Scientist: The binder covers a largely hydrophobic helical surface and an adjoining loop on the UPF0291 protein HMPREF9443_00084 from Negativicutes. It is a nanobody, numbered sequentially along its chain.

The target sequence is MEINAMINRINALAKKKKTSGLTPEELAEQKELYKEYLANIRSQLKAQLDNIEVVDEQPDKKQLH

The starting nanobody is EVQLVESGGGLVQPGGSLRLSCAASGFTSKYDYLSWVRQAPGKGLEWVATITQIGGLIDYVDSVKGRFTISRDNAKKSLYLQMNSLRAEDTAVYYCARGNLLPSPKNYRGQGTLVTVSS

Predicted complex (target, then binder):
């Protein structure tokens, strides 16, 4: 699922839960969406942290000038 | 304009507690998430915890579950990490980081705050 659509669906389900409640199917969907959302965040962070390690020879030169 | 400024680091004995703060201005999107990452002496960066804007979802690396608590205060534009039951292996420079999952995200981190856990 595209990230924009996933976030919009998470928000819509949270809103519906407050107003009319969720069906068992919608609760299961919410749980899977949360899992996927966190997995995407973990993947993005891991990629960025690995890149930081690779460029150790250029420490904060913009900030240390 | 996003600014991230960490504070609250220091020297603490094993078993002690510290609360780290991050002034995190400029994040207003539901797509944003805030994280703590750390770098131990002589090691690479390690992800510690994340809190999301939408849904209020929280995730931790296994080694800190039950000991650390991430939280945020949107009104004060602040991110917190409550660290309890500290161990020597928690010694590191701790950074707060901001990101989002949109295409072409801008990711930011602060200058860091040093936590030393030693007798």
């Amino acid at each position: 699922m595209e990230i924009n659509a996933m976030i919009n669906r998470i928000n819509a389900l949270a809103k519906k839960k407050k107003t009319s409640g969720l069906t068992p199917e919608e609760l299961a969907e919410q749980k899977e969406l949360y899992k996927e959302y966190l997995a995407n965040i973990r993947s993005q962070l891991k990629a960025q942290l690995d890149n930081i390690e690779v460029v150790d020879e250029q420490p904060d030169k913009k900030q240390l000038h | 304009e996003v600014q991230l400024v960490e504070s609250g680091g220091g020297l603490v004995q094993p078993g002690g507690s510290l609360r780290l703060s991050c002034a995190a201005s400029g994040f207003t999107s539901k797509y944003d998430y805030l994280s703590w990452v750390r770098q131990a002496p002589g090691k690479g960066l390690e992800w510690v915890a994340t809190i999301t804007q939408i849904g209020g979802l929280i995730d931790y690396v296994d080694s800190v579950k039950g000991r650390f608590t991430i939280s945020r205060d949107n009104a004060k534009k602040s991110l917190y990490l409550q660290m309890n039951s500290l161990r020597a292996e928690d010694t590191a420079v701790y950074y707060c980081a901001r990101g989002n999952l949109l295409p072409s995200p801008k990711n930011y981190r602060g200058q860091g705050t040093l936590v030393t856990v030693s007798s």

Colleague: All structures and binding outcomes here are computed, not measured. Initially, binder CDR1 meets target Ile7 and Gln44, CDR2 lies against target Tyr34, Tyr37 and Leu38, and CDR3 reaches target Ile3, Ile41 and Gln48.

Scientist: What do p.Thr50Val and p.Ile54Leu together do to binding?

Colleague: Predicted binding improves, so this variant becomes the parent for further mutations. In CDR2, Val50 only grazes the target, as threonine does. Leu54 keeps target Ile10 but loses Ile7 and Tyr37, while binder Lys30 gains a hydrogen bond to target Asn11. These contacts don't clearly explain the gain.

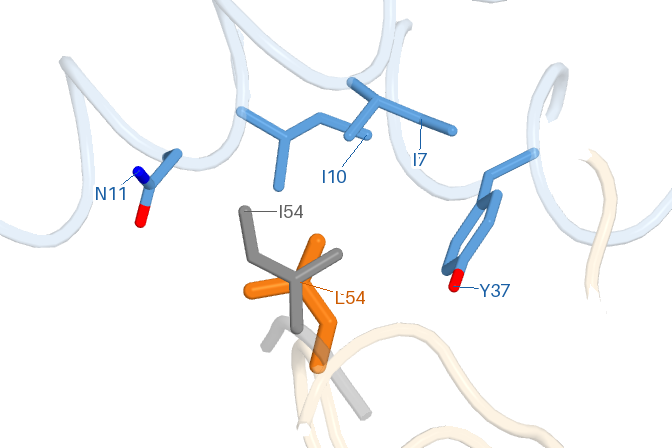
The p.Ile54Leu site, with the old side chain gray, the new one orange, and target Ile7, Ile10, Asn11 and Tyr37 blue. Dashes in these pictures mark polar contacts in a single prediction; the discussion ignores those that don't recur across predictions.

Scientist: Is p.Gly99Tyr with p.Lys106Arg bad news for binding?

Colleague: No, a large gain is predicted, and this becomes the parent. The pose shifts, and two CDR3 positions without steady contacts now engage. Tyr99 rests against target Leu45, Gln48, Leu49 and Ile52 and hydrogen-bonds to the Leu49 backbone, while Arg106 forms a salt bridge with target Glu53. Covering hydrophobic surface and pairing charges may both help.

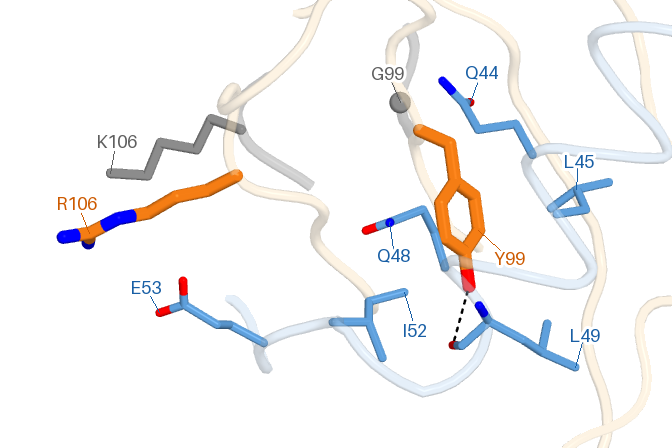
Mutations p.Gly99Tyr and p.Lys106Arg near target Leu45, Leu49, Ile52 and Glu53, with the old binder laid onto the new pose.

Scientist: Are p.Lys30Arg and p.Val50Thr expected to increase affinity?

Colleague: Yes, an increase is expected, and both carry forward. In CDR1, Arg30 keeps lysine's contact with target Ile7 but loses its hydrogen bond to Asn8. The restored Thr50 only brushes target Ile41 and Leu45, whereas valine packs against Ile41. The contacts leave this improvement unexplained.

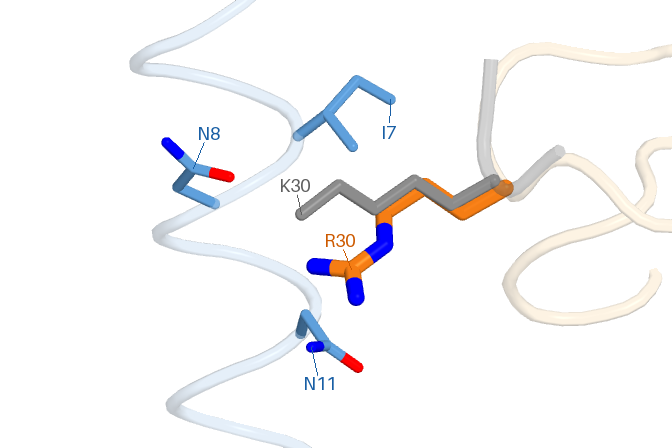
Mutation p.Lys30Arg beside target Ile7, Asn8 and Asn11.

Scientist: Does binding survive p.Tyr33Met with p.Leu54Ile intact?

Colleague: No, it is predicted to weaken sharply, so the parent stays. In CDR1, Met33 still meets target Ile41 and Gln44, but loses tyrosine's contact with Leu45 and hydrogen bond to Gln44. Ile54 gives up side-chain packing against target Ile10 and Tyr37. The missing phenol, the altered branching or both could be responsible.

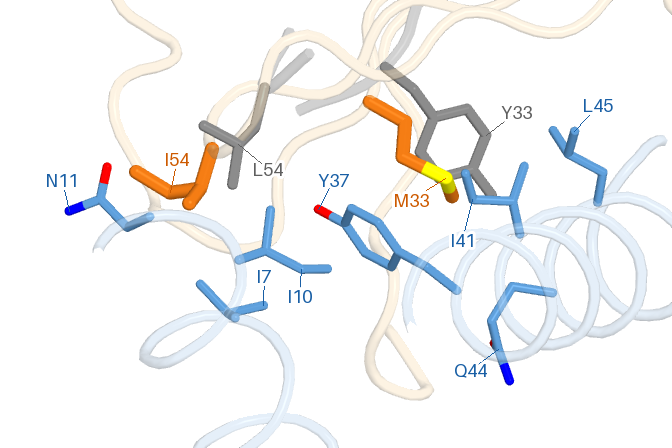
Mutations p.Tyr33Met and p.Leu54Ile with target Ile10, Tyr37, Ile41, Gln44 and Leu45.

Scientist: Does p.Asn107Tyr reduce affinity?

Colleague: Yes, predicted affinity falls greatly, and the mutation is dropped. In the parent's CDR3, Asn107 touches target Ile52, hydrogen-bonds to the Asn51 backbone and pairs its own backbone with that of Glu53. The variant cannot be placed reliably, so it is only an inference that a bulky ring disturbs this close pairing.

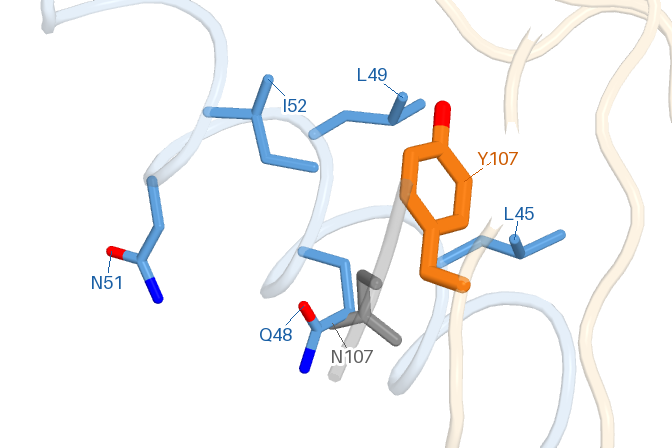
Mutation p.Asn107Tyr near target Gln48, Leu49, Asn51 and Ile52.

Scientist: Is the variant with p.Tyr31Leu and p.Leu102Asn a stronger binder than the parent?

Colleague: No, it is modelled as far weaker and is set aside. In CDR1, Tyr31 covers target Ile3 and Ile7 and hydrogen-bonds to Asn4; leucine, shorter and without a hydroxyl, keeps only Ile7. In CDR3, Asn102 loses leucine's faint contacts with target Ile3, Asn4 and Gln44. Both may loosen the hold on the target's first helix.

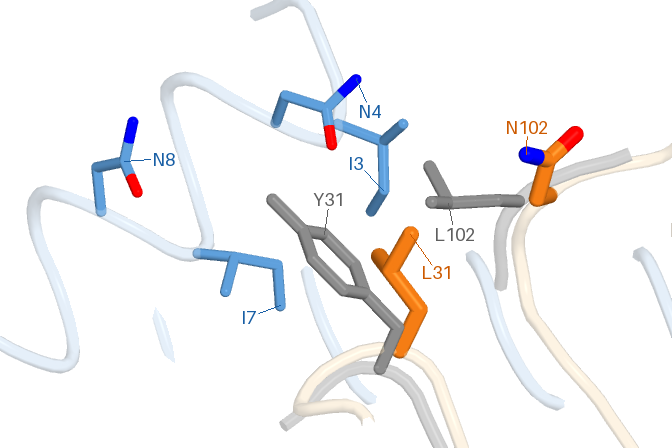
Mutations p.Tyr31Leu and p.Leu102Asn beside target Ile3, Asn4 and Ile7.

Scientist: Summarise the effect of p.Tyr31Thr alone.

Colleague: Predicted binding is reduced, so Tyr31 stays. Threonine scarcely reaches target Ile7 and loses Ile3 and Asn4. Binder Leu102 settles against target Ile3, but binder Leu54 loses its packing against target Tyr37. This single mutation suggests that tyrosine's reach and hydrogen bond matter here.

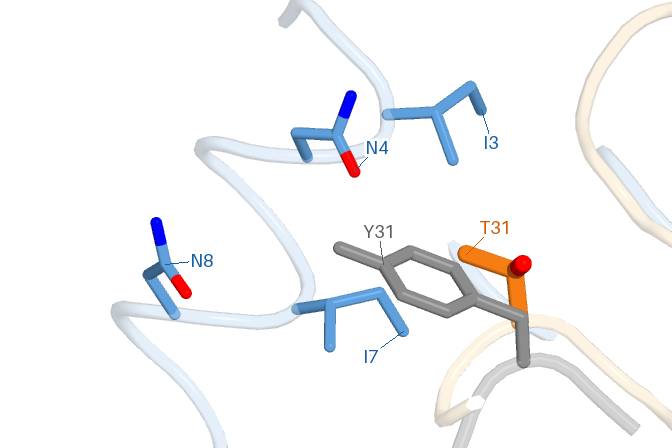
Mutation p.Tyr31Thr with target Ile3, Asn4, Ile7 and Asn8.

Scientist: Is p.Tyr99Phe with p.Arg106Lys bad news?

Colleague: Yes, predicted binding weakens, and neither is kept. Lys106 preserves the salt bridge to target Glu53. Phe99 still covers target Leu49 and Ile52 but trades Leu45 for Gln48 and cannot hydrogen-bond to the Leu49 backbone. Binder Tyr33 also switches its hydrogen bond from target Gln44 to Gln48. The missing hydroxyl is a plausible cause, though the pair doesn't isolate it.

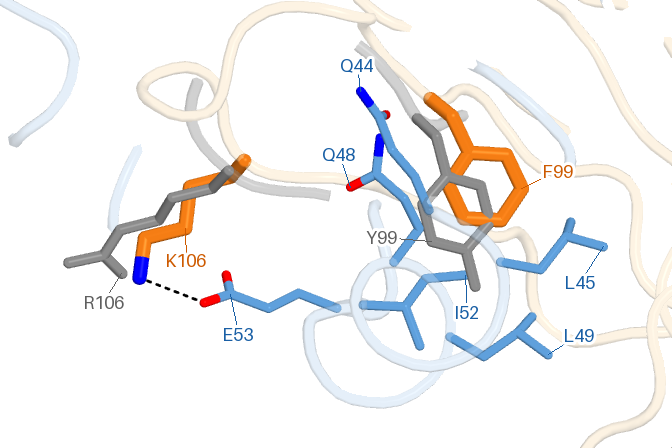
Mutations p.Tyr99Phe and p.Arg106Lys near target Gln48, Leu49, Ile52 and Glu53.

Scientist: Should p.Thr52Val with p.Leu54Phe increase affinity?

Colleague: No, a large decrease is expected, and the parent stands. In CDR2, Val52 meets target Tyr37 as threonine does. Phe54 loses leucine's contact with target Ile7 and its backbone hydrogen bond to Tyr37, and binder Tyr33 loses its hydrogen bond to target Gln44. The larger ring may fit poorly, though removing threonine's hydroxyl could also matter.

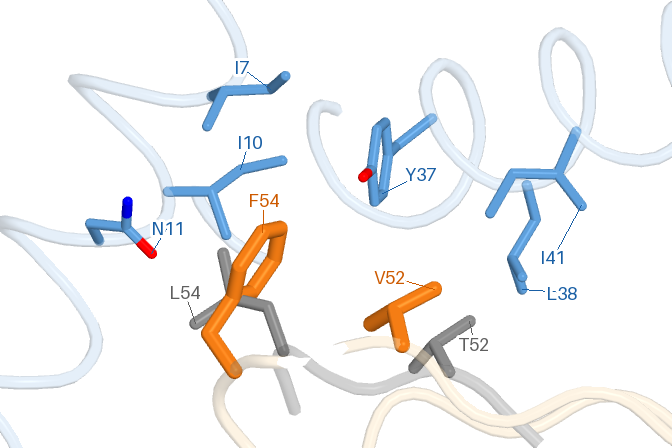
Mutations p.Thr52Val and p.Leu54Phe among target Ile7, Ile10, Asn11 and Tyr37.

Scientist: Does binding hold up under p.Leu57Met and p.Tyr108Arg?

Colleague: No, modelled binding is much weaker, and both are discarded. In CDR2, Met57 keeps target Tyr34 and Leu38 but loses Tyr37. In CDR3, Arg108 exchanges tyrosine's packing against target Val55 for a salt bridge to Glu53. That glutamate already pairs with binder Arg106, so another charge may be poor compensation for lost hydrophobic contact.

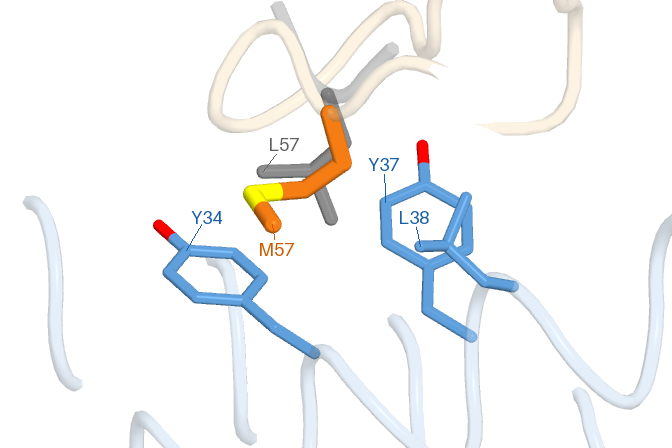
Mutation p.Leu57Met beside target Tyr34, Tyr37 and Leu38.

Scientist: Do p.Tyr31Pro and p.Tyr33His lower affinity?

Colleague: Yes, predicted affinity drops steeply, leaving the parent unchanged. The pair removes two tyrosines that cover hydrophobic surface and hydrogen-bond to target Asn4 and Gln44. No dependable pose emerges, so the new contacts are unknown. Proline may distort CDR1, and histidine is smaller and more polar than tyrosine.

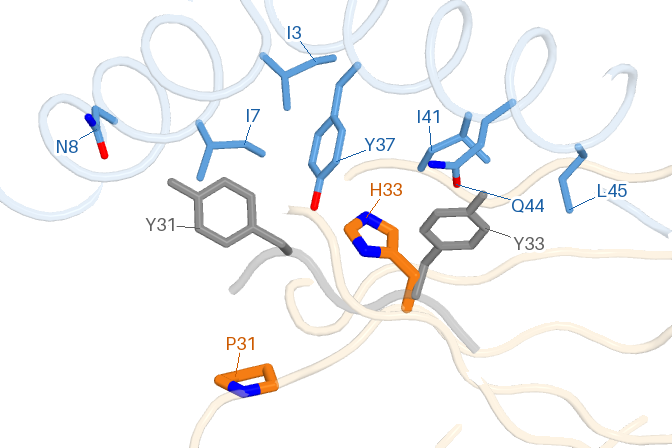
Mutations p.Tyr31Pro and p.Tyr33His, laid onto the parent's pose, near target Ile3, Ile7, Ile41 and Gln44.

Scientist: Does the p.Gly55Ala variant bind more strongly than the parent?

Colleague: Yes, it is predicted to be stronger and becomes the parent. Gly55 in CDR2 has no steady target contact, whereas alanine rests against target Tyr34. Its methyl group probably extends the hydrophobic contact while leaving the neighbours undisturbed.

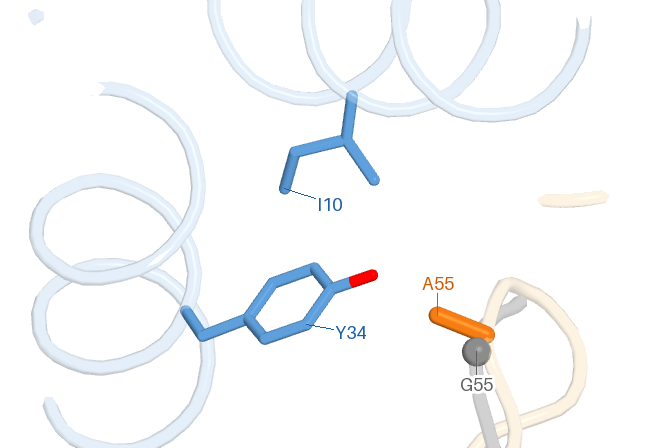
Mutation p.Gly55Ala with target Ile10 and Tyr34.

Scientist: What is the consequence of p.Leu54Val with p.Leu57Asn?

Colleague: Computed binding is greatly reduced, so both leucines stay. The shorter Val54 keeps packing against target Ile10 and Tyr37 but loses Ile7, Asn11 and the backbone hydrogen bond to Tyr37. Polar Asn57 retains target Tyr34 and Leu38 but loses Tyr37. Together they probably leave this hydrophobic patch less well covered.

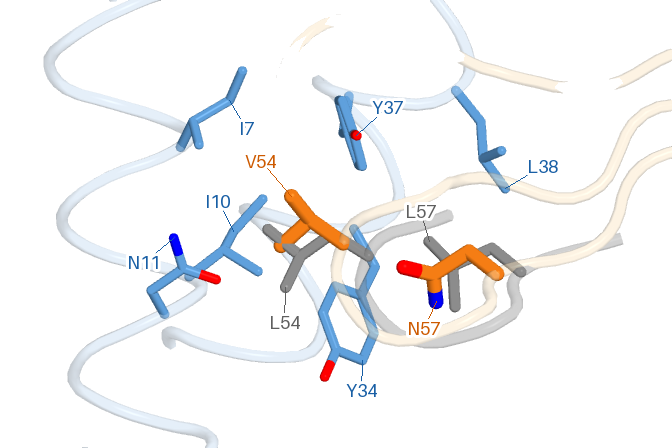
Mutations p.Leu54Val and p.Leu57Asn near target Ile7, Ile10, Tyr34 and Tyr37.

Scientist: Is p.Leu102Asp bad news for binding?

Colleague: Yes, weaker binding is predicted, and it is not kept. Leu102 skims target Ile3, Asn4 and Gln44, while aspartate skims only Gln44. Binder Tyr31 also loses target Ile3, and binder Trp47 loses target Leu49. A charge may be unwelcome at this partly hydrophobic rim, though such faint contacts explain little.

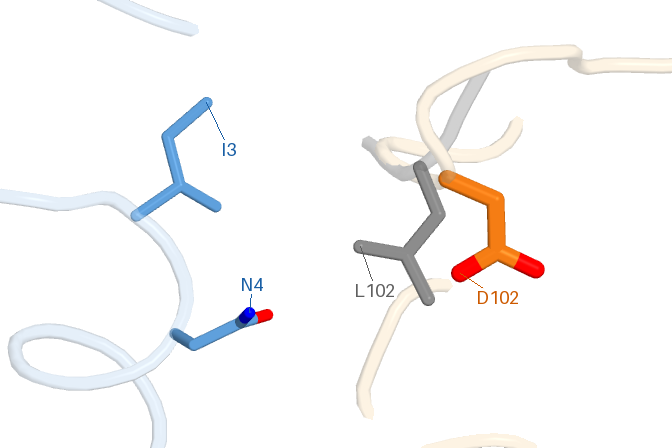
Mutation p.Leu102Asp beside target Ile3 and Asn4.

Scientist: Is p.Tyr33Arg expected to raise affinity?

Colleague: No, a large decrease is expected, so Tyr33 remains. Its ring lies against target Ile41, Gln44 and Leu45, with a hydrogen bond to Gln44. The variant has no trustworthy pose to compare, but a flexible, charged side chain plausibly suits that mostly nonpolar surface poorly.

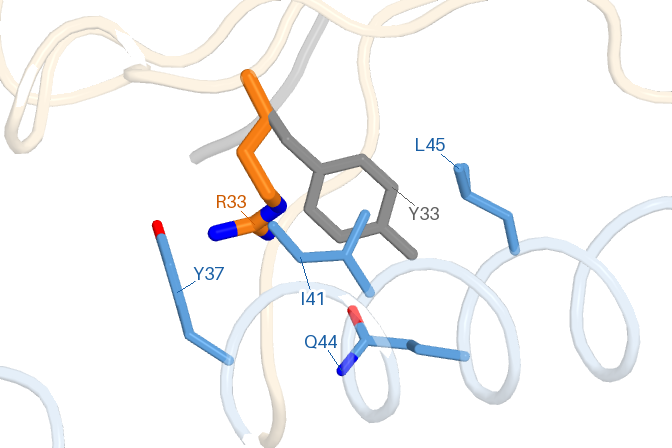
Mutation p.Tyr33Arg with target Tyr37, Ile41, Gln44 and Leu45.

Scientist: Does binding come through p.Arg30Asp and p.Tyr99Leu intact?

Colleague: No, it weakens greatly in the prediction, and neither carries forward. Asp30 trades contact with target Ile7 for hydrogen bonds to Asn11 and Tyr37. Leu99 only grazes target Leu45, Gln48 and Ile52, losing both packing and hydrogen bonding at Leu49. Binder Tyr31 and Tyr33 also lose their hydrogen bonds. Leucine may lack the necessary reach, but the charge reversal could contribute too.

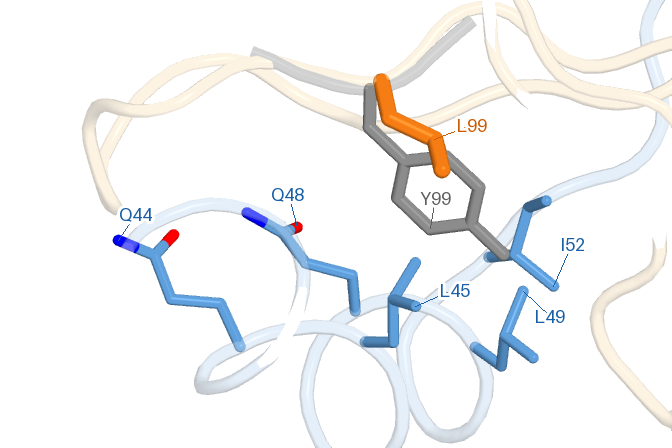
Mutation p.Tyr99Leu near target Leu45, Gln48, Leu49 and Ile52.

Scientist: Which design is best overall?

Colleague: The one carrying p.Lys30Arg, p.Ile54Leu, p.Gly55Ala, p.Gly99Tyr and p.Lys106Arg, which is predicted to bind far better than the start.

Its sequence is EVQLVESGGGLVQPGGSLRLSCAASGFTSRYDYLSWVRQAPGKGLEWVATITQLAGLIDYVDSVKGRFTISRDNAKKSLYLQMNSLRAEDTAVYYCARYNLLPSPRNYRGQGTLVTVSS

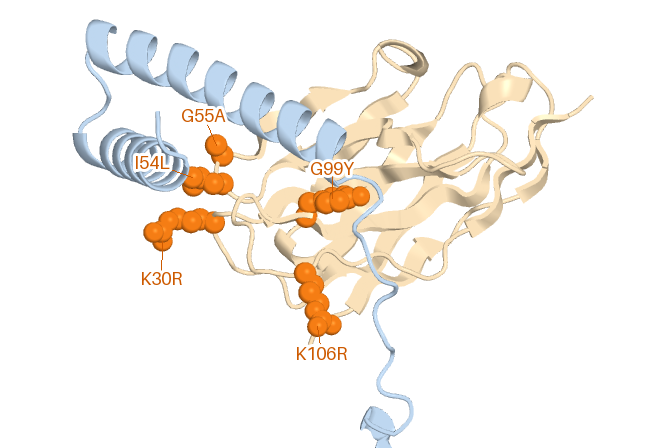
The whole final complex, with the target pale blue, the binder pale orange and side chains that differ from the start as orange spheres.

Scientist: What does this target want from a binder?

Colleague: The predictions favor tyrosines that both cover hydrophobic surface and make a hydrogen bond: binder Tyr31 at target Ile3, Asn4 and Ile7; binder Tyr33 at target Ile41, Gln44 and Leu45; and binder Tyr99 at target Leu45, Leu49 and Ile52. In CDR2 they favor aliphatic side chains, with Leu54, Ala55 and Leu57 covering the patch around target Ile10, Tyr34 and Tyr37.

Along the target loop, the favored design pairs binder Arg106 with target Glu53, holds a compact Asn107 against the target backbone and lays Tyr108 over target Val55. Binder Trp47 and Leu101 add packing, and binder Asp59 forms a salt bridge with target Arg42, though no variant tests those three.

The single mutations argue against threonine at binder position 31, arginine at 33, aspartate at 102 and a bulky ring at 107. Less certainly, because the mutations come in pairs, the predictions also disfavor replacing Tyr99 or Tyr108, or changing the size, branching or polarity of the leucines at 54 and 57.